A phenylalanine on a helix, flanked by small glycine and serine residues, marks the binding site studied here on a hemerythrin-like domain-containing protein from Methylococcaceae. The binder is a 66-residue minibinder with two helices and a trailing loop. All structures and binding outcomes described here come from computation, and none has been measured.

Target sequence: MSLITWTEQLEVGVTEIDQQHQKLVQLINGLHNHMLAGDANEIMAKVLSRVIEYTGFHFSTEEQFMQQYNYPNAEKHLKEHKDLVDIAVNLQHKLESGNTHITMETMHFLQDWLQHHILGSDKELAHYLNSQGLH

Starting binder sequence: RLRALRLQRKFEPNRRNVLAVLKRKAAESPGTEWREYYEAMTALFDRVAARFEEEPDFFLTPGDDQ

The predicted pose of the binder on its target:
Amino acid sequence: MSLITWTEQLEVGVTEIDQQHQKLVQLINGLHNHMLAGDANEIMAKVLSRVIEYTGFHFSTEEQFMQQYNYPNAEKHLKEHKDLVDIAVNLQHKLESGNTHITMETMHFLQDWLQHHILGSDKELAHYLNSQGLH
Amino acid sequence: RLRALRLQRKFEPNRRNVLAVLKRKAAESPGTEWREYYEAMTALFDRVAARFEEEPDFFLTPGDDQ
């Protein structure tokens, strides 16, 4: 069973964002599968880098939209992005140094964070973008 | 390989616009944690570009567990 099950309830209403969310869910589920397989920290760090790099790409897309359309609530949304990026980069650093490992607690945090971000802040952004003509 | 090309095609049209925004935001945020954030985001975005050119299967899933 996948850690995060994609359903229509996760769709926010902007095609490019929804496609990127689907890919990000796939990458996080992949990280979970490697963790369950007991893979070594070197492999786990590489798989985590897939998640982090795609997350940066995805957040950059949303932030470009927020700038292009003058999104009024950008500051709150950006804070959520920064908080996750800080956590993920720190986790990668520790994983590469052998100072930690990916656990089920790690995976539940990523699952909860992503689902709450999508269903909250990303839906709010998407509703605004829809009002501006972007779908 | 076709899946990787699809991801790259969505990336290429927006690349210049996204980089311009990130660099402008970094320049607008001197001496703050936000400058560091936008510089990190620029580095991540550039790494994604390199992945698409050098390692096109890097972001592929659900075959990763093979």
């Amino acid at each position: 069973m996948s850690l995060i099950t994609w359903t229509e309830q996760l769709e926010v209403g902007v095609t490019e964002i929804d496609q990127q969310h689907q890919k990000l869910v796939q990458l996080i589920n992949g990280l979970h599968n490697h963790m369950l397989a007991g893979d070594a920290n070197e492999i786990m760090a590489k798989v985590l880098s897939r998640v982090i790099e795609y997350t940066g790409f995805h957040f950059s897309t949303e932030e470009q939209f927020m700038q292009q359309y003058n999104y009024p609530n950008a500051e709150k949304h950006l804070k959520e992005h920064k908080d996750l990026v800080d956590i993920a980069v720190n986790l990668q650093h520790k994983l590469e140094s052998g100072n930690t490992h990916i656990t089920m607690e790690t995976m539940h945090f990523l699952q909860d964070w992503l689902q709450h971000h999508i269903l909250g802040s990303d839906k709010e952004l998407a509703h605004y973008l829809n009002s501006q003509g972007l779908h | 390989r076709l899946r990787a090309l699809r991801l790259q095609r969505k990336f290429e049209p927006n690349r210049r616009n996204v980089l311009a925004v990130l660099k402008r935001k970094a320049a607008e945020s001197p001496g703050t944690e936000w400058r560091e954030y936008y510089e990190a985001m620029t580095a991540l975005f550039d790494r994604v570009a390199a992945r698409f050119e050098e390692e096109p299967d890097f972001f592929l899933t659900p075959g990763d567990d093979q």

That phenylalanine is the target's F57, and in the starting model the binder's F11 and F45 rest against it. Binder helix 1 runs past the target's E16, S60, Q64 and Q67. Helix 2 reaches from target K82 to E53, and the loop lies near target K23, L27 and Y54. Changes always refer to the binder. Each variant is made from, and compared with, the working design, meaning the best one so far.

F11M/R47K is expected to make little difference to binding. In helix 1, methionine keeps the contact with target F57 and also reaches Y54. In helix 2, lysine preserves arginine's salt bridge to target E53. Each new side chain seems able to do the job of the old one, and the starting sequence remains the working design.

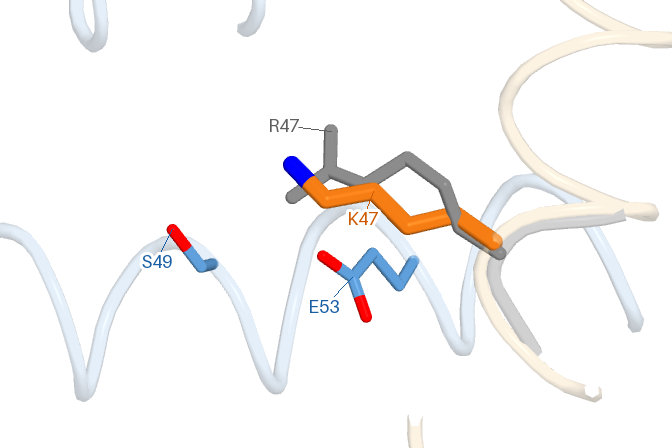
R47K beside target S49 and E53, with the old side chain in gray, the new one in orange and target residues in blue. Dashes in these pictures mark polar contacts in a single prediction; a bond that most other predictions lack is treated as absent in the text.

With V18L/F45H, predicted binding again stays about level. The binder settles differently, and helix 1 position 18 moves from target S60 and Q64 to E63 and L78. The more polar histidine in helix 2 loses phenylalanine's packing on target F57 and only grazes S60 and E63. Binder L7 now meets F57, which may compensate. Neither change is kept.

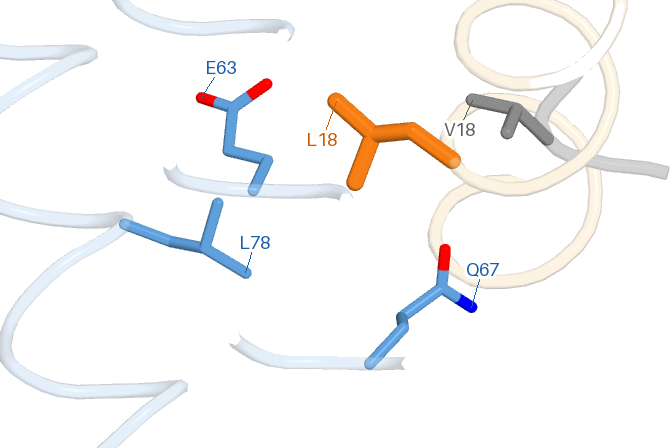
V18L with target E63, Q67 and L78, the old binder overlaid on the new pose.

E55D/G63Q is expected to help greatly. Both positions are in the loop. Binder E55 only brushed target K46, and aspartate has no lasting partner, whereas glutamine at 63 packs on target Q19, where glycine had no steady contact. The pose shifts, and binder K10 gains a salt bridge to target E16. An extra anchor for the loop is a plausible cause, although this variant cannot separate the two changes. Both enter the working design.

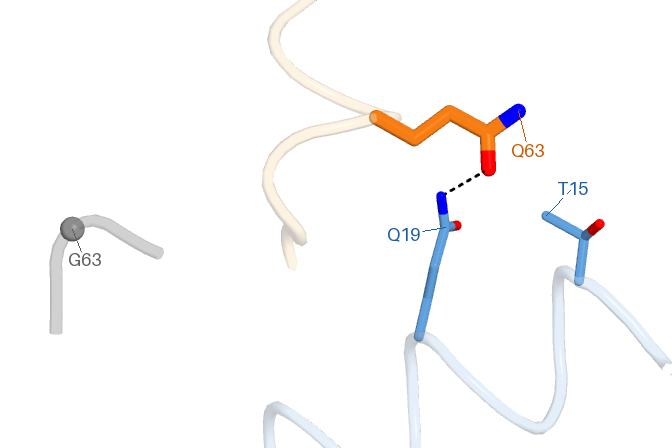
G63Q with target T15 and Q19, the old binder overlaid on the new pose.

R24M/L60I, by contrast, is expected to hurt badly. Helix 1 position 24 goes from no steady contact to a glancing one with target Q67. In the loop, L60 made a backbone hydrogen bond to target K23, and isoleucine loses it. Branching next to the backbone may disfavor the loop shape that this bond needs. Binder F11 and N14 also leave target S60, and the pair is discarded.

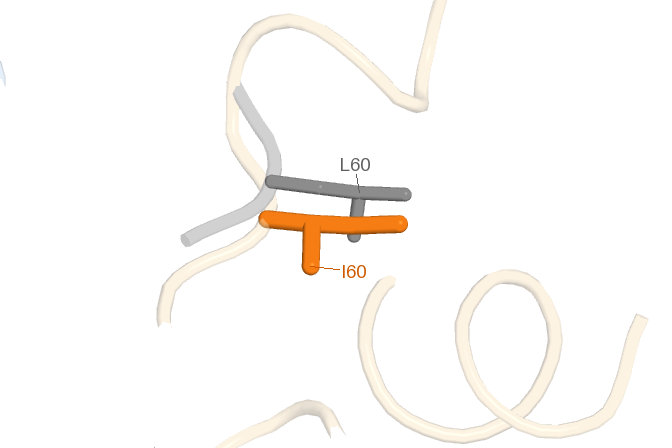
L60I, with no target residue close enough to be drawn.

V21A/E33Q is also expected to hurt substantially. Valine in helix 1 packed on target Q67, while the shorter alanine hardly reaches Q64. In helix 2, glutamine still lies against target K82 but lacks the charge for glutamate's salt bridge to K79. Either loss could account for the result, which comes with a shifted pose. The working design stands.

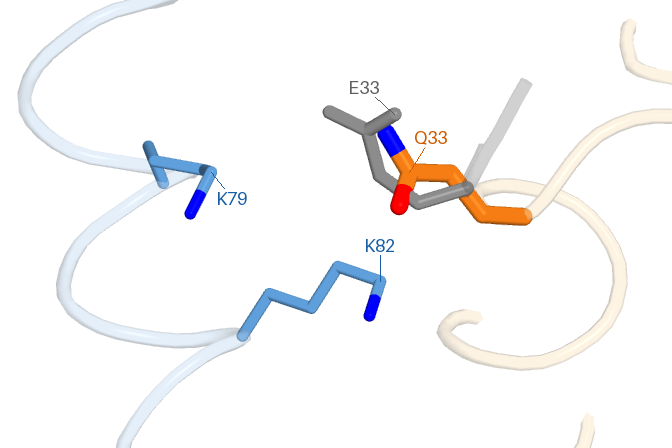
E33Q beside target K79 and K82.

Binding is expected to be largely unaffected by W34Q/Y37D, which removes two aromatic rings from helix 2. Tryptophan packed on target E75, L78 and K79, and glutamine holds none of them. Tyrosine hydrogen-bonded to target E63 and packed on H81 and K82; aspartate instead lies against L78 and K82 and forms a salt bridge with K79. An acid suits this lysine-rich patch and may offset the lost packing. The variant is not adopted.

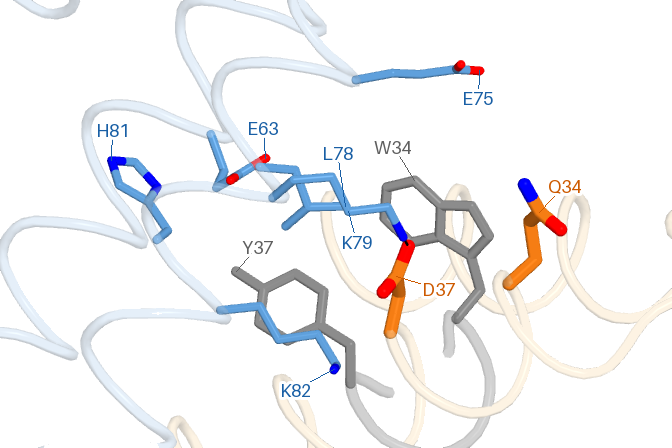
Y37D and W34Q with target E63, E75, L78, K79, H81 and K82.

A40Q/F45L, also in helix 2, is expected to help. Alanine scarcely reached target V85, whereas glutamine packs on it and hydrogen-bonds to D86. Leucine keeps phenylalanine's contact with target S60 and adds G56. Since glycine leaves the helix surface open, a smaller aliphatic group may sit more closely there than a rigid ring. Either change could be responsible, and both are carried forward.

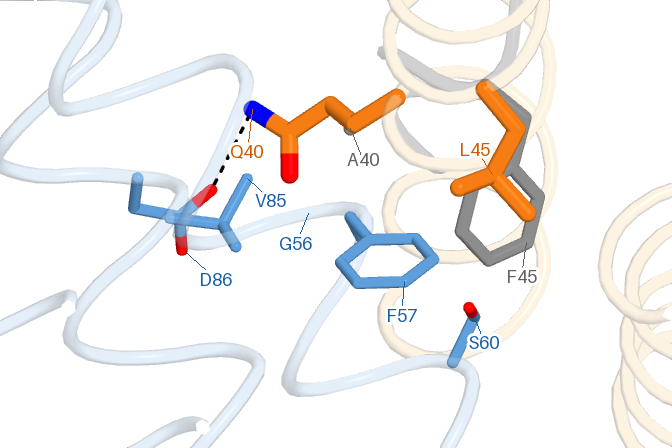
F45L and A40Q with target G56, F57, S60, V85 and D86.

For K10R/V21G, both in helix 1, the expectation is that it hurts severely. Arginine maintains the salt bridge to target E16, but glycine all but loses valine's contact with Q67, and binder L45 comes away from target G56. Position 21 is the likelier cause, since glycine removes packing and tends to destabilize helices, and the variant with alanine there also fared poorly. The changes are dropped.

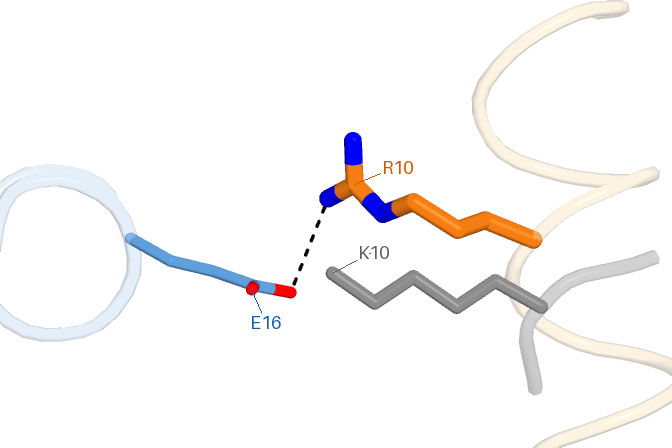
K10R beside target E16.

R51K/T61V is expected to hurt, though less sharply. Arginine in helix 2 packed on target R50 and formed a salt bridge with E53. Lysine loses both interactions yet stays near the positive charge of R50, so it probably pays for repulsion without the compensation. In the loop, valine packs on target Q19 as threonine did. The working design is retained.

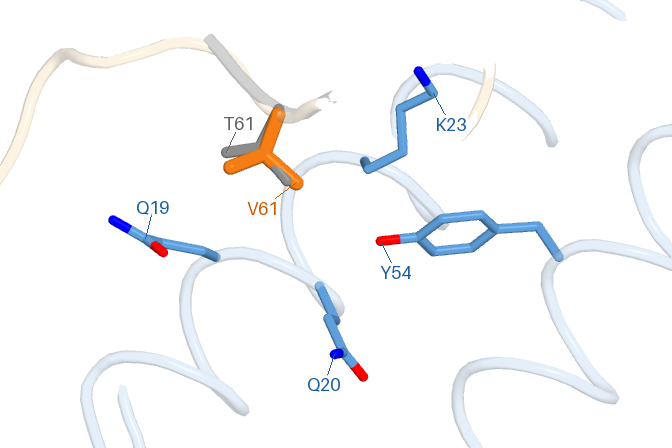
T61V with target Q19, Q20, K23 and Y54.

No clear effect is expected from L5R/K25R in helix 1. Position 5 has no steady contact with the target in either form. At 25, lysine's packing and salt bridge with target E75 give way to arginine packing on L78, apparently an even trade. Neither change is carried forward.

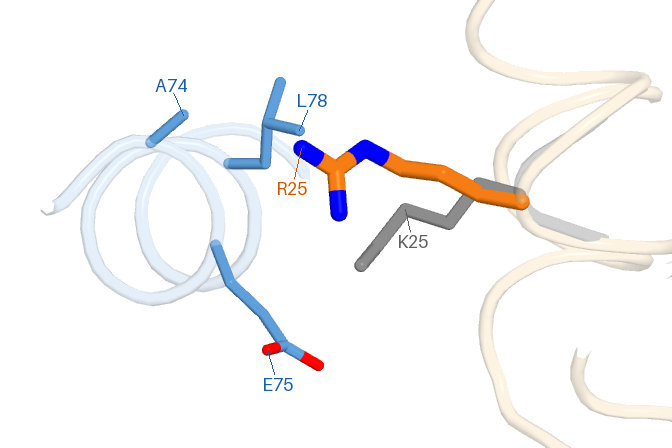
K25R with target A74, E75 and L78.

K25R/D55E is likewise expected to be neutral. Arginine again exchanges target E75 for L78. The restored glutamate in the loop forms a salt bridge with target R50, which aspartate did not, but brings no net benefit. Because position 55 can revert at no evident cost, G63Q probably supplied most of the earlier gain. The working design is unchanged.

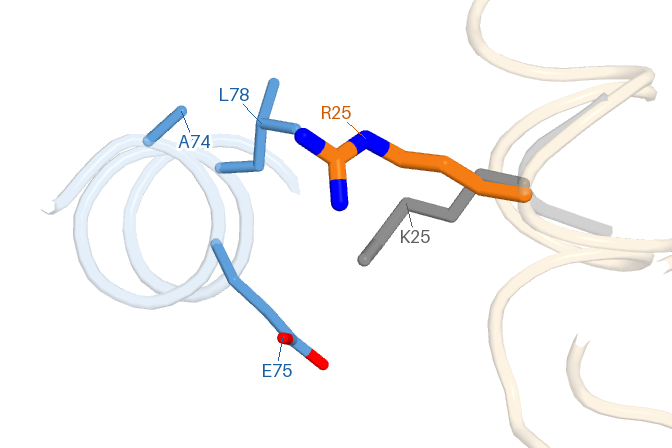
K25R, from the variant that includes D55E, with target A74, E75 and L78.

V18S/E36Q is expected to hurt considerably. Valine in helix 1 packed across target S60, E63 and Q64, while serine contacts only S60, hydrogen-bonding to its backbone. Binder N14 and K25 also lose their hold on target Q64 and E75. Helix 2 position 36 gives up only a faint contact with target K82, so reduced nonpolar packing at 18 is the more plausible explanation. The variant is set aside.

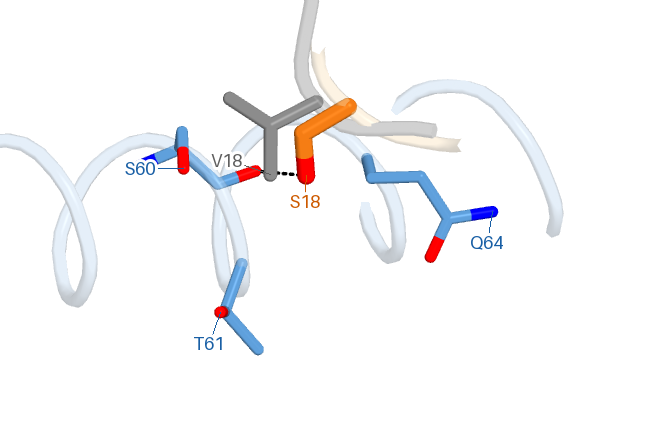
V18S with target S60, T61 and Q64, the old binder overlaid on the new pose.

K10R/Q40A is expected neither to help nor to hurt. Arginine again pairs with target E16, which strengthens the case against glycine in K10R/V21G. Alanine gives up the hydrogen bond to target D86 and most of the contact with V85, which binder L44 takes over. Glutamine at 40 thus looks dispensable, hinting that F45L mattered more when the two arrived together. The working design keeps K10 and Q40.

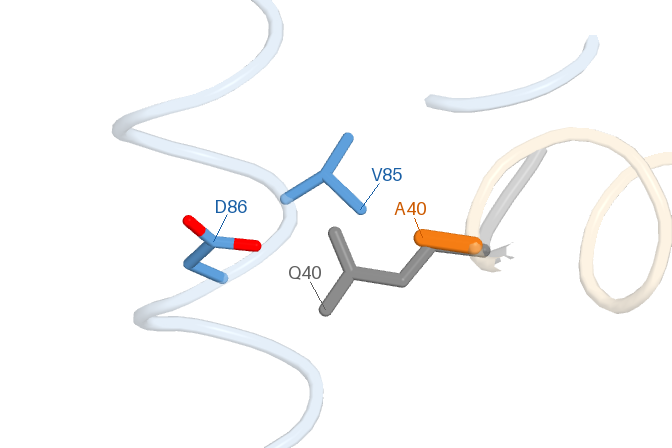
Q40A beside target V85 and D86.

V18I/L22R, in helix 1, is expected to hurt a great deal. Isoleucine retains target S60 and E63 but loses Q64. Position 22 trades leucine's nonpolar contact with target L78 for a salt bridge to E63, while binder Y37 stops packing on E63 and H81. The arginine may be crowding out the tyrosine, although a contribution from isoleucine cannot be excluded. Both changes are rejected.

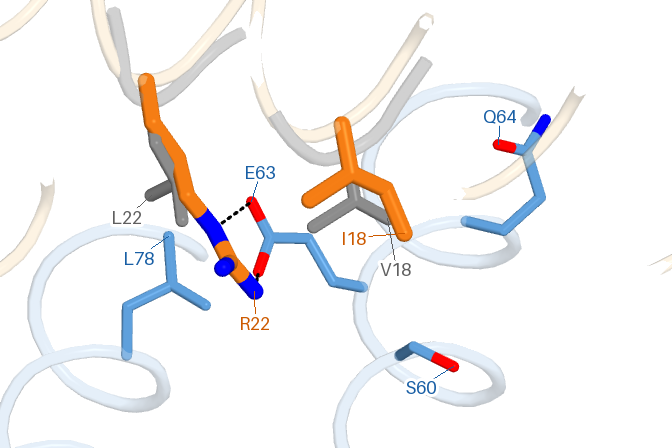
V18I and L22R with target S60, E63, Q64 and L78.

L22R/F52Y is expected to hurt heavily too. Arginine again leaves target L78 for E63, and tyrosine in helix 2 barely meets target F57, on which phenylalanine packed. The added hydroxyl may fit poorly there. Two large setbacks sharing L22R suggest that the new salt bridge is a poor substitute for leucine's packing, though neither isolates it. The working design stays in place.

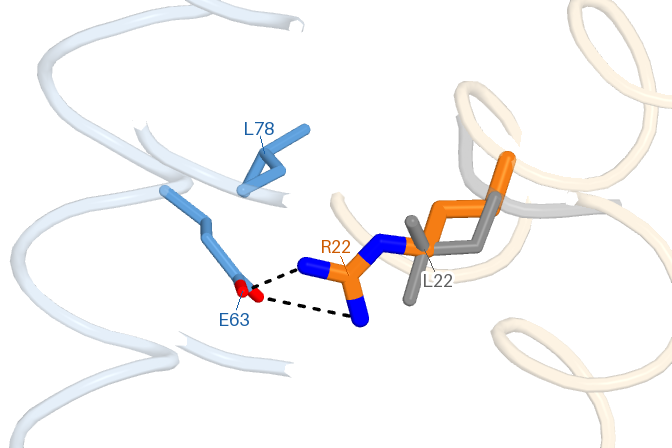
L22R beside target E63 and L78.

R51Y/L60I is another pair expected to hurt strongly. Tyrosine packs on target R50 and E53 and removes the charge repulsion, but forfeits the salt bridge. Isoleucine once more loses the backbone hydrogen bond to target K23. The pose shifts, and helix 1 loses contacts with target E63, Q64 and Q67. Each position has featured in an earlier setback, so both may contribute, and neither change is kept.

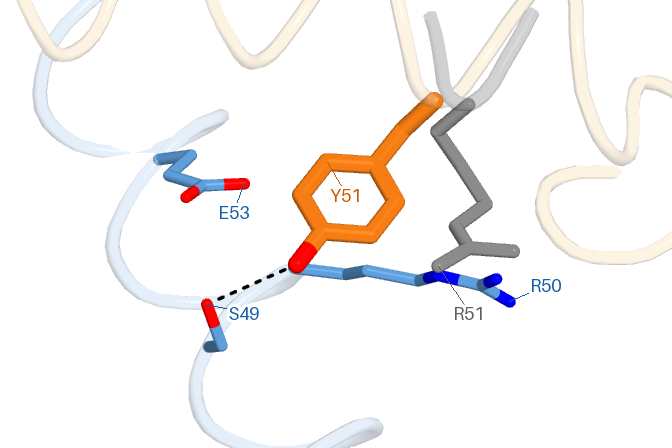
R51Y with target S49, R50 and E53, the old binder overlaid on the new pose.

K10S/F59Y is expected to hurt markedly. Serine cannot form lysine's salt bridge to target E16 and only brushes F57. In the loop, phenylalanine lay on target Y54 and F57; tyrosine moves to R50 and E53, hydrogen-bonding to E53 and, through its backbone, to K23. As the pose shifts, helix 1 again loses contacts with target E63, Q64 and Q67. The new polar bonds apparently do not repay these losses, and the variant is discarded.

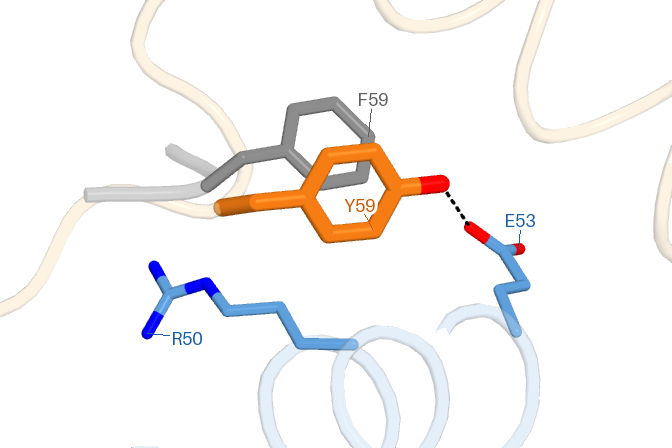
F59Y with target R50 and E53, the old binder overlaid on the new pose.

The best design overall is therefore the start with A40Q/F45L/E55D/G63Q. It is predicted to bind far better than the starting sequence, and its interface is modelled with confidence.

Final binder sequence: RLRALRLQRKFEPNRRNVLAVLKRKAAESPGTEWREYYEQMTALLDRVAARFEEDPDFFLTPQDDQ

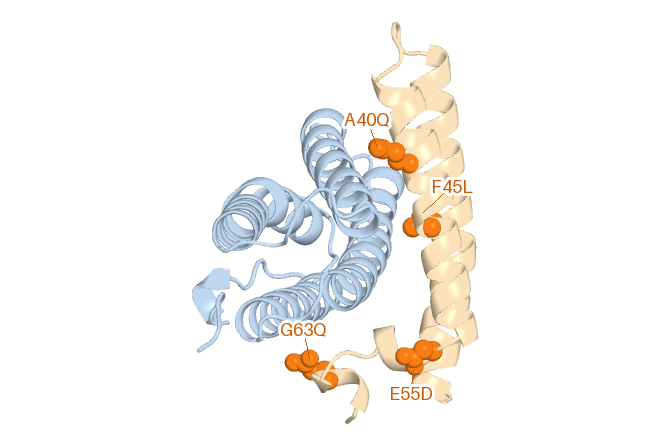
The whole final complex, with the target in pale blue, the binder in pale orange and side chains that differ from the start as orange spheres.

The predictions favor a binder that covers the target's F57 and its neighbors with nonpolar side chains: binder F11, V48, F52 and F59 meet the ring, and L45 lies over target G56 and S60. Along helix 1, they favor aliphatic residues at 18, 21 and 22, facing target Q64, Q67 and L78. Around this core, they favor lysine or arginine at 10 for target E16, and arginine at 51 for target E53. In the loop, they favor leucine at 60, with its backbone bond to target K23, and glutamine at 63 against target Q19 and Q22.

Binder positions 5, 25, 34, 37, 40, 47 and 55 appear more forgiving. The predictions disfavor small residues at 18 or 21, arginine at 22, isoleucine at 60 and loss of the charge at 10, and they cast doubt on tyrosine at 52 or 59. Since every change was made as part of a pair, these assignments are inferences, best supported where a position recurs with different partners.